# Editing a helical minibinder against a glyoxalase-family protein

The surface this binder covers combines β-strands, a short helix and neighboring loops, with a mix of hydrophobic and polar side chains. It belongs to a glyoxalase/fosfomycin resistance/dioxygenase domain-containing protein from Actinomycetes. The 63-residue binder lays two helices across it.

Target: MTVQLRAYLNFPGTTREALETYRDIFGGELILSTFGEFHAVPEGHEAAGKIMHAELTTEHFVLNAADAIPDMHPVTIGDNVNLALMGTGEEDLAALTAIFDRLAEGGEVEMPLQKQIWGDVYGAVVDRFAMHWMINVGGVGGDRGDAAGEEQAAPVADPTR

Starting binder: SEKEKMIEEQKEKIEILRKELFETFEELEKAKGDEKKSKELKEKIRYLILLLNGALAKYYYLQ

The two are predicted to dock like this:
Amino acid sequence: MTVQLRAYLNFPGTTREALETYRDIFGGELILSTFGEFHAVPEGHEAAGKIMHAELTTEHFVLNAADAIPDMHPVTIGDNVNLALMGTGEEDLAALTAIFDRLAEGGEVEMPLQKQIWGDVYGAVVDRFAMHWMINVGGVGGDRGDAAGEEQAAPVADPTR
Amino acid sequence: SEKEKMIEEQKEKIEILRKELFETFEELEKAKGDEKKSKELKEKIRYLILLLNGALAKYYYLQ
């Protein structure tokens, strides 16, 4: 349909670096507008160089972002939101593995990207801008040997216990 | 075209918000030392920034 979800991210002054990094990782077009360029603050104001609005348009999604301004538009960095990248098949696996590794640079891997007991390749990473990412790729290693070799995935205890 | 009219209307609304934000920042500079007024103006700035973020997101969505 026409409904779209777009994340609108707030960074503590690091929006330009974050979205430039994401453009380098995901590709696409990046638009950045500062408070000064937009004439939203008087000339020489300390917020003039901060990002008032940014948009990264990739082949698959759009991210919006802006810089927080202490005391007026503050941000608290949390861990309750994750951005999930979902793929299918070997081509997506190759692309998303590269993306995962790039997001992990300077960040922290919460769960290594690896095959899980449900058959998909899954991982989780916090990037250097404190964004939480999850990656899941289904329909991969679809050889029947991996079905037998699912012994490599740790058995999952029955979650209803 | 209809899309071009929507874009132009959105630009006009954005300009209204931009001007109000600018003037509110100026008012805040003049209100230093008045703690109650500064708090009110900071909250207004927060609101205007949130409105402007939404308006700009709409503007680029229309492109």

Each effect reported here is computed from a predicted structure, and nothing is measured. Every variant is made from, and compared with, the best design so far, called the parent. Edited positions always belong to the binder.

## L50R and Y61F

On the second helix, L50 grazes target H73 and Y61 rests against target R6. With both edits, predicted binding is improved. R50 finds no lasting partner, while F61 touches target Q4 as well as R6. That wider contact may help, though the edits are not tested separately. Both carry forward.

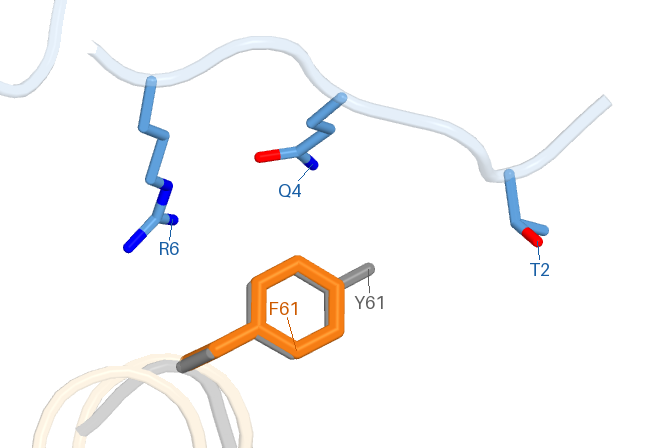
Y61F near target T2, Q4 and R6, with the old side chain gray, the new one orange and target residues blue. Throughout, dashed lines are the polar contacts of just the one model drawn; the text follows the consensus of the predictions, so the two can differ.

## K5R

K5, early in the first helix, lies away from the target. Predicted binding is essentially unchanged. Arginine keeps the charge and makes no contact either, so the parent stays.

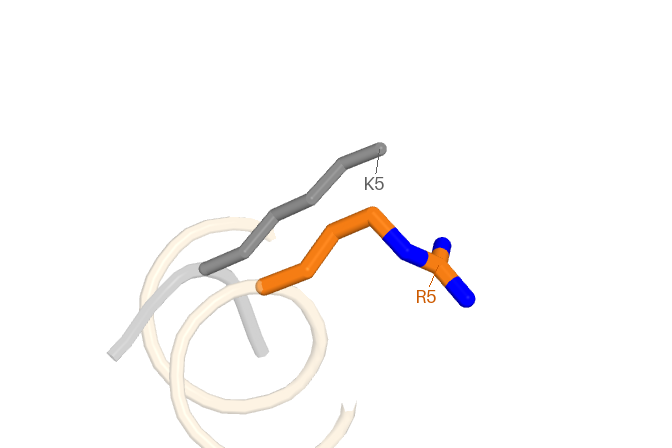
K5R, with no target residue close enough to draw.

## I45V, R50Y and Y60W

I45 touches target M72, R50 is free, and Y60 lies against target I31, H53 and E55. These edits are predicted to diminish binding. The model cannot place this variant reliably, so contacts offer no explanation.

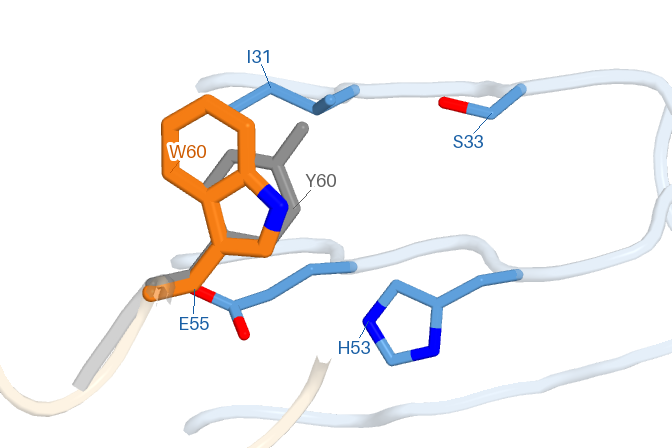
Y60W beside target I31, S33, H53 and E55.

## R46D and N53Q

R46 leans on target H73, while N53 hydrogen-bonds to target Y8 and the M52 backbone. The pair is predicted to boost binding and is kept.

D46 hydrogen-bonds to H73 and forms a backbone-to-backbone bond with target M72. Q53 retains the M52 bond and still touches Y8, and binder R50 now reaches H73. A short hydrogen-bond acceptor at 46 plausibly suits this histidine-bearing loop, although Q53 may share the credit.

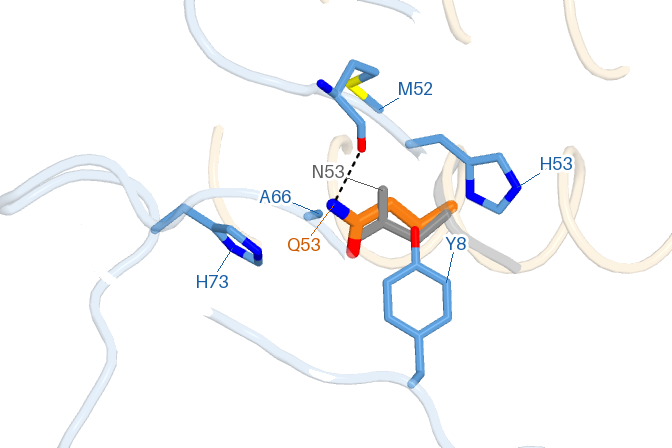
N53Q among target Y8, M52, H53, A66 and H73.

## L21W and L52F

L21 contacts target A40, and L52 contacts target F38 and M52. Predicted binding is greatly reduced. No dependable arrangement emerges, so crowding by the larger rings is only a guess.

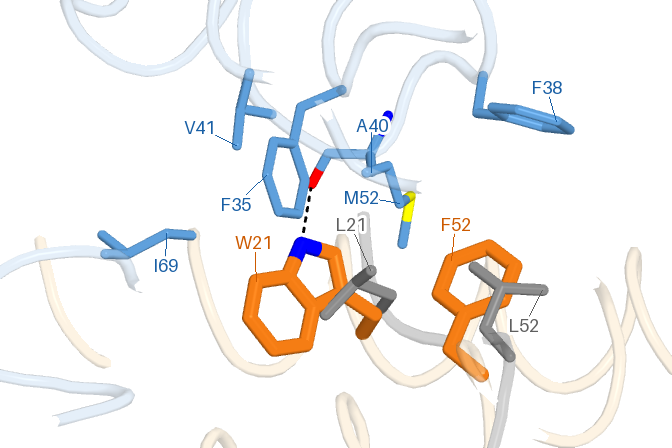
L21W and L52F near target F35, F38, A40, V41 and M52.

## R18D, L21F and F22Y

In the first helix, R18 touches target F38 and H39 and hydrogen-bonds to the H39 backbone. L21 meets target A40, and F22 covers A40, V41 and P42. Together the edits are predicted to diminish binding sharply.

D18 still bonds to H39 and F21 gains neighbors, but Y22 retains only A40. Poorer coverage of the target loop may outweigh the new contacts.

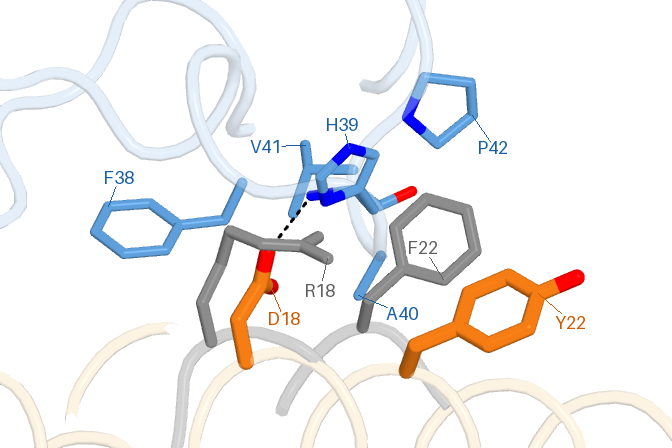
F22Y and R18D along target F38, H39, A40, V41 and P42.

## E2R, A57V and Y60E

E2 is remote from the interface, A57 skims target H53 and N64, and Y60 sits against target I31, H53 and E55. Predicted binding is improved, and all three edits enter the parent.

R2 makes no contact, while V57 reaches target R6 and Y8. E60 forms a salt bridge with R6 and hydrogen-bonds to H53 and N64. These polar partners, perhaps with valine's added packing, appear to outweigh repulsion from nearby E55.

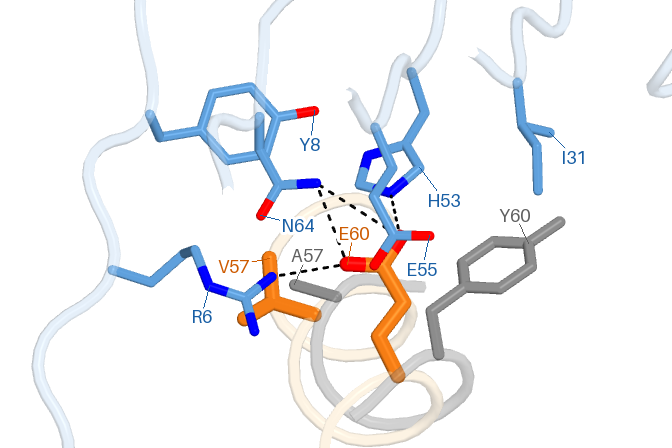
Y60E and A57V among target R6, Y8, H53, E55 and N64.

## L51K

L51, on the second helix, has no persistent contact with the target. Lysine here is predicted to boost binding and is retained.

K51 makes no contact either. Elsewhere, E60 settles against target H53 and F61 leaves target R6. Lysine may suit a solvent-facing position better than leucine, but the contacts do not clearly explain the gain.

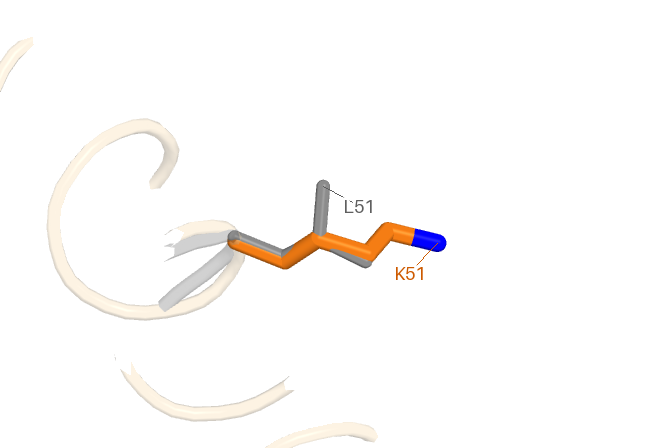
L51K, with no target residue near enough to show.

## R18M, L21I and L52R

R18, L21 and L52 together cover target F38, H39, A40 and M52. Predicted binding is severely reduced, and the binder's placement becomes uncertain. Putting a charge against hydrophobic F38 and M52 could be costly, as could losing R18.

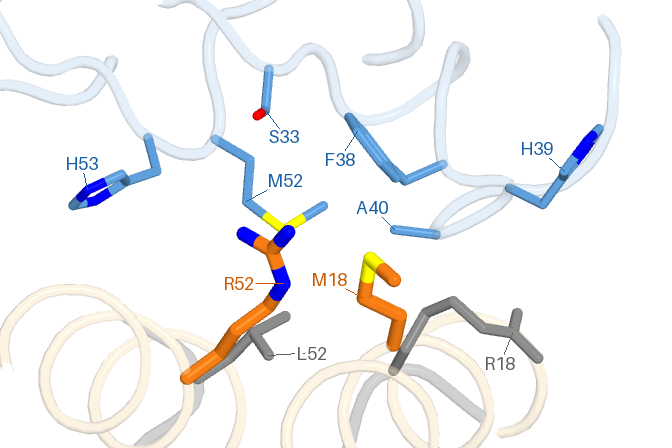
R18M and L52R near target F38, H39, A40 and M52.

## R18L and Q53L

R18 hydrogen-bonds to the backbone of target H39, and Q53 to target Y8 and the M52 backbone. The two leucines are predicted to diminish binding greatly.

L18 touches target F38, A40 and M52, and L53 stays against Y8, but those hydrogen bonds vanish. Binder I14 and L52 also lose F38. Nonpolar contact seems a poor substitute for these polar links.

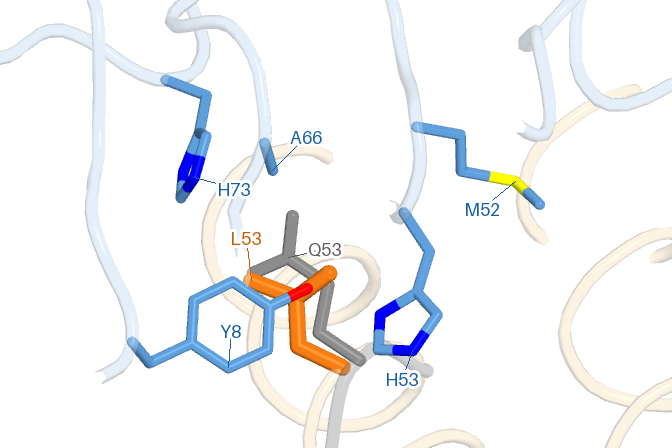
Q53L among target Y8, M52, H53, A66 and H73.

## L21F and F22W

L21 rests on target A40, beside F22 on A40, V41 and P42. With both edits, predicted binding is much reduced.

F21 adds target F35 and V41, and W22 adds H39, yet binder D46 and L52 lose packing against target M72 and M52, respectively. Extra bulk on the first helix may unseat the second.

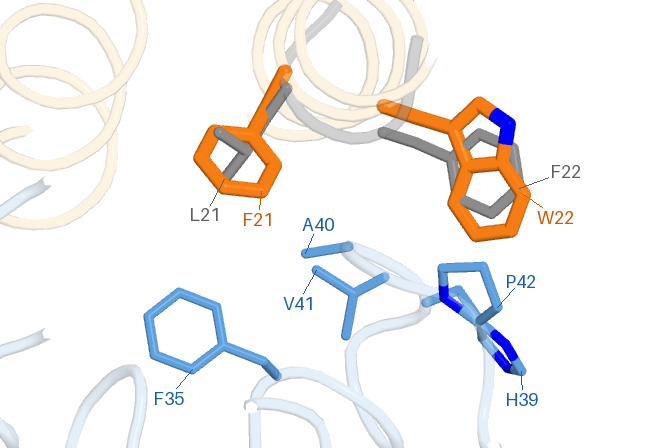
F22W and L21F against target F35, H39, A40, V41 and P42.

## F25I and R50N

F25 spans target V41, P42, H45 and M72, while R50 lies against target H73. This variant has reduced predicted binding.

I25 no longer reaches M72, and N50 only brushes H73. Binder E29 gains a hydrogen bond to H45, but the shorter side chains probably hold the M72–H73 loop less well.

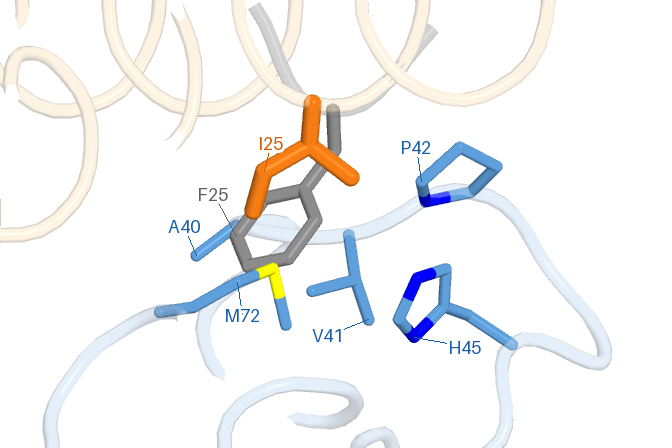
F25I near target A40, V41, P42, H45 and M72.

## F22H and E60Y

F22 covers target A40 to P42, and E60 bonds with target R6, H53 and N64. Predicted binding is reduced.

H22 hydrogen-bonds to the loop's backbone but loses packing against V41. Y60 returns to target I31, H53 and E55 without glutamate's salt bridge or hydrogen bonds. Either loss could be responsible.

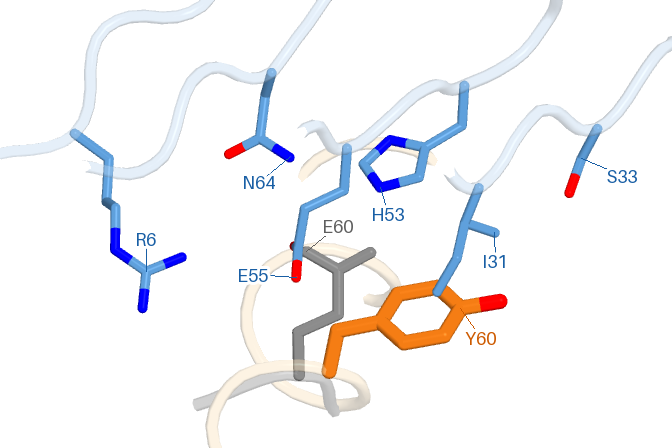
E60Y among target R6, I31, H53, E55 and N64.

## F25M and Q53R

F25 bridges target V41, P42, H45 and M72, and Q53 bonds to target Y8 and M52. Predicted binding is about the same, so the parent stands.

M25 keeps only V41 and M72. R53 preserves the M52 backbone bond and adds hydrogen bonds to target H73 and the D67 backbone. Gains at 53 may offset losses at 25, or both edits may simply be tolerated.

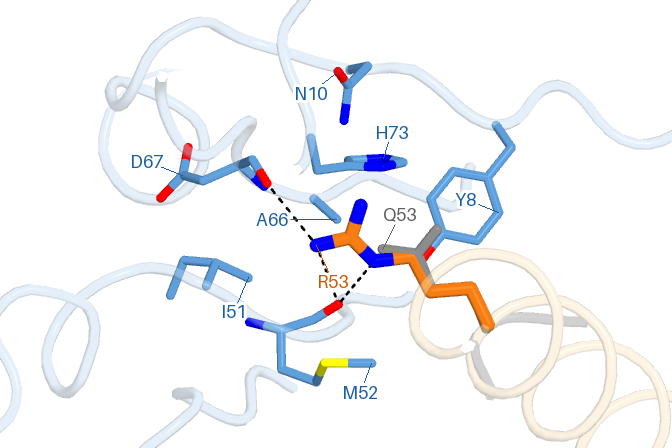
Q53R among target Y8, M52, A66, D67 and H73.

## Q53M and E60R

Q53 hydrogen-bonds to target Y8 and M52, while E60 pairs with target R6 and bonds to H53 and N64. These edits are predicted to diminish binding substantially.

M53 merely touches Y8. R60 forms a salt bridge with target E55 but gives up the other partners. One new ion pair apparently cannot replace the bonds lost at both positions.

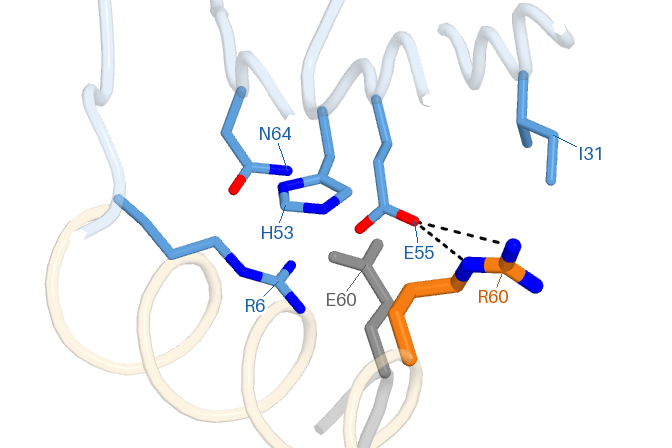
E60R near target R6, I31, H53, E55 and N64.

## F22T

The F22 ring lies across target A40, V41 and P42. With threonine, predicted binding is reduced.

T22 hydrogen-bonds to the backbone of target H39 and A40 but loses the ring's packing. This lone edit suggests that hydrophobic coverage matters more here than added hydrogen bonds.

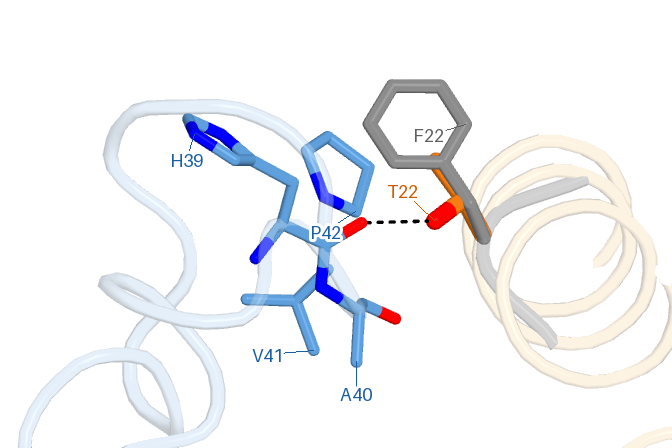
F22T beside target H39, A40, V41 and P42.

## Q53V and L56S

Q53 bonds to target Y8 and M52, and one turn along, L56 contacts target F38, M52 and H53. Predicted binding is strongly reduced.

V53 touches Y8 without hydrogen bonding, and S56 keeps only H53. The pair likely removes both a polar anchor and hydrophobic filling.

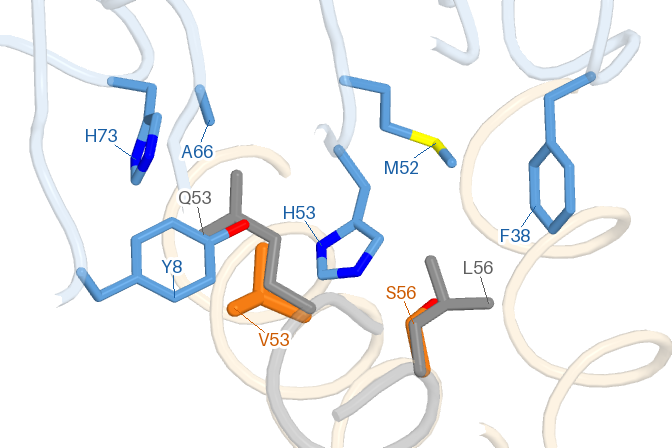
Q53V and L56S near target Y8, F38, M52 and H53.

## F25L, I45F and D46I

All three original residues touch target M72. F25 also covers target V41, P42 and H45, and D46 bonds to H73 and the M72 backbone. The combination is predicted to diminish binding by a large margin.

L25 retains only V41, and I46 contacts H73 without either hydrogen bond. F45 reaches target F35 as well as M72, which seems too little compensation.

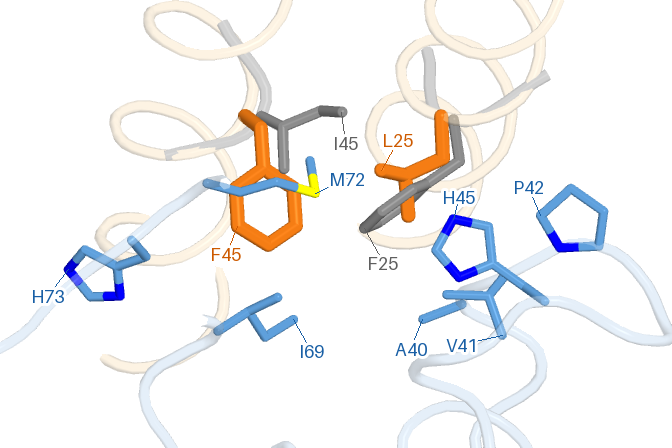
F25L and I45F near target V41, P42, H45, M72 and H73.

## E29K and I49T

E29 lightly contacts target H45, and I49 sits against target F35 and H73. Here predicted binding is reduced.

K29 has no partner, T49 keeps only F35, and binder D46 loses its hydrogen bonds to target M72 and H73. The smaller, more polar threonine may support that loop less well, though E29K could contribute.

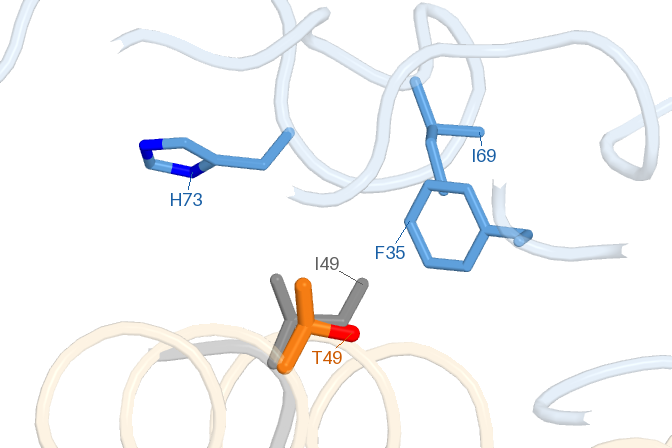
I49T beside target F35, I69 and H73.

## What the predictions favor

The best design is the parent established by L51K, carrying E2R, R46D, L50R, L51K, N53Q, A57V, Y60E and Y61F. Its modelled interface is confident, and its predicted binding is greatly improved over the start.

Final binder: SRKEKMIEEQKEKIEILRKELFETFEELEKAKGDEKKSKELKEKIDYLIRKLQGALVKYEFLQ

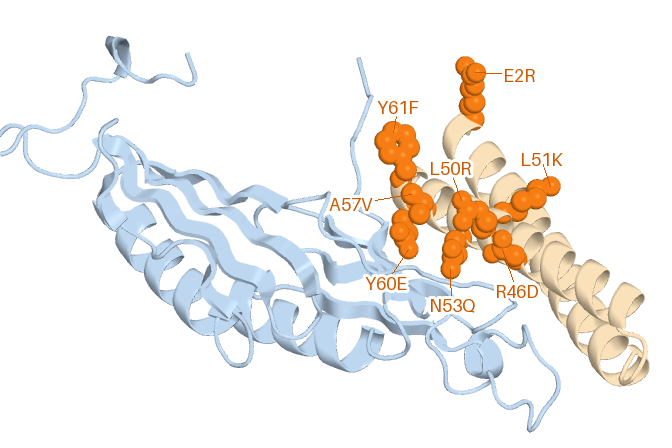
The final complex, with the target pale blue, the binder pale orange and side chains that differ from the start as orange spheres.

The predictions favor closely fitted hydrophobic side chains over the target's helix and loops. Binder F22 and F25 cover the V41–P42 stretch, L21 meets A40, L52 and L56 meet F38 and M52, and I45 and I49 meet M72 and F35, respectively.

Polar anchors surround this patch. The favored binder has arginine at 18 for the target's H39 backbone, aspartate at 46 for M72 and H73, a hydrogen-bond donor such as glutamine at 53 for the M52 backbone, and glutamate at 60 for R6, H53 and N64. Lysine is favored over leucine at 51, off the interface.

The changes to avoid are aromatic bulk at 21, replacement of the phenylalanine at 22, nonpolar residues at 46 or 53, small polar residues at 49 or 56, and arginine at 52 or 60. Apart from F22T, these warnings rest on combined edits, so the blame for any single position remains provisional.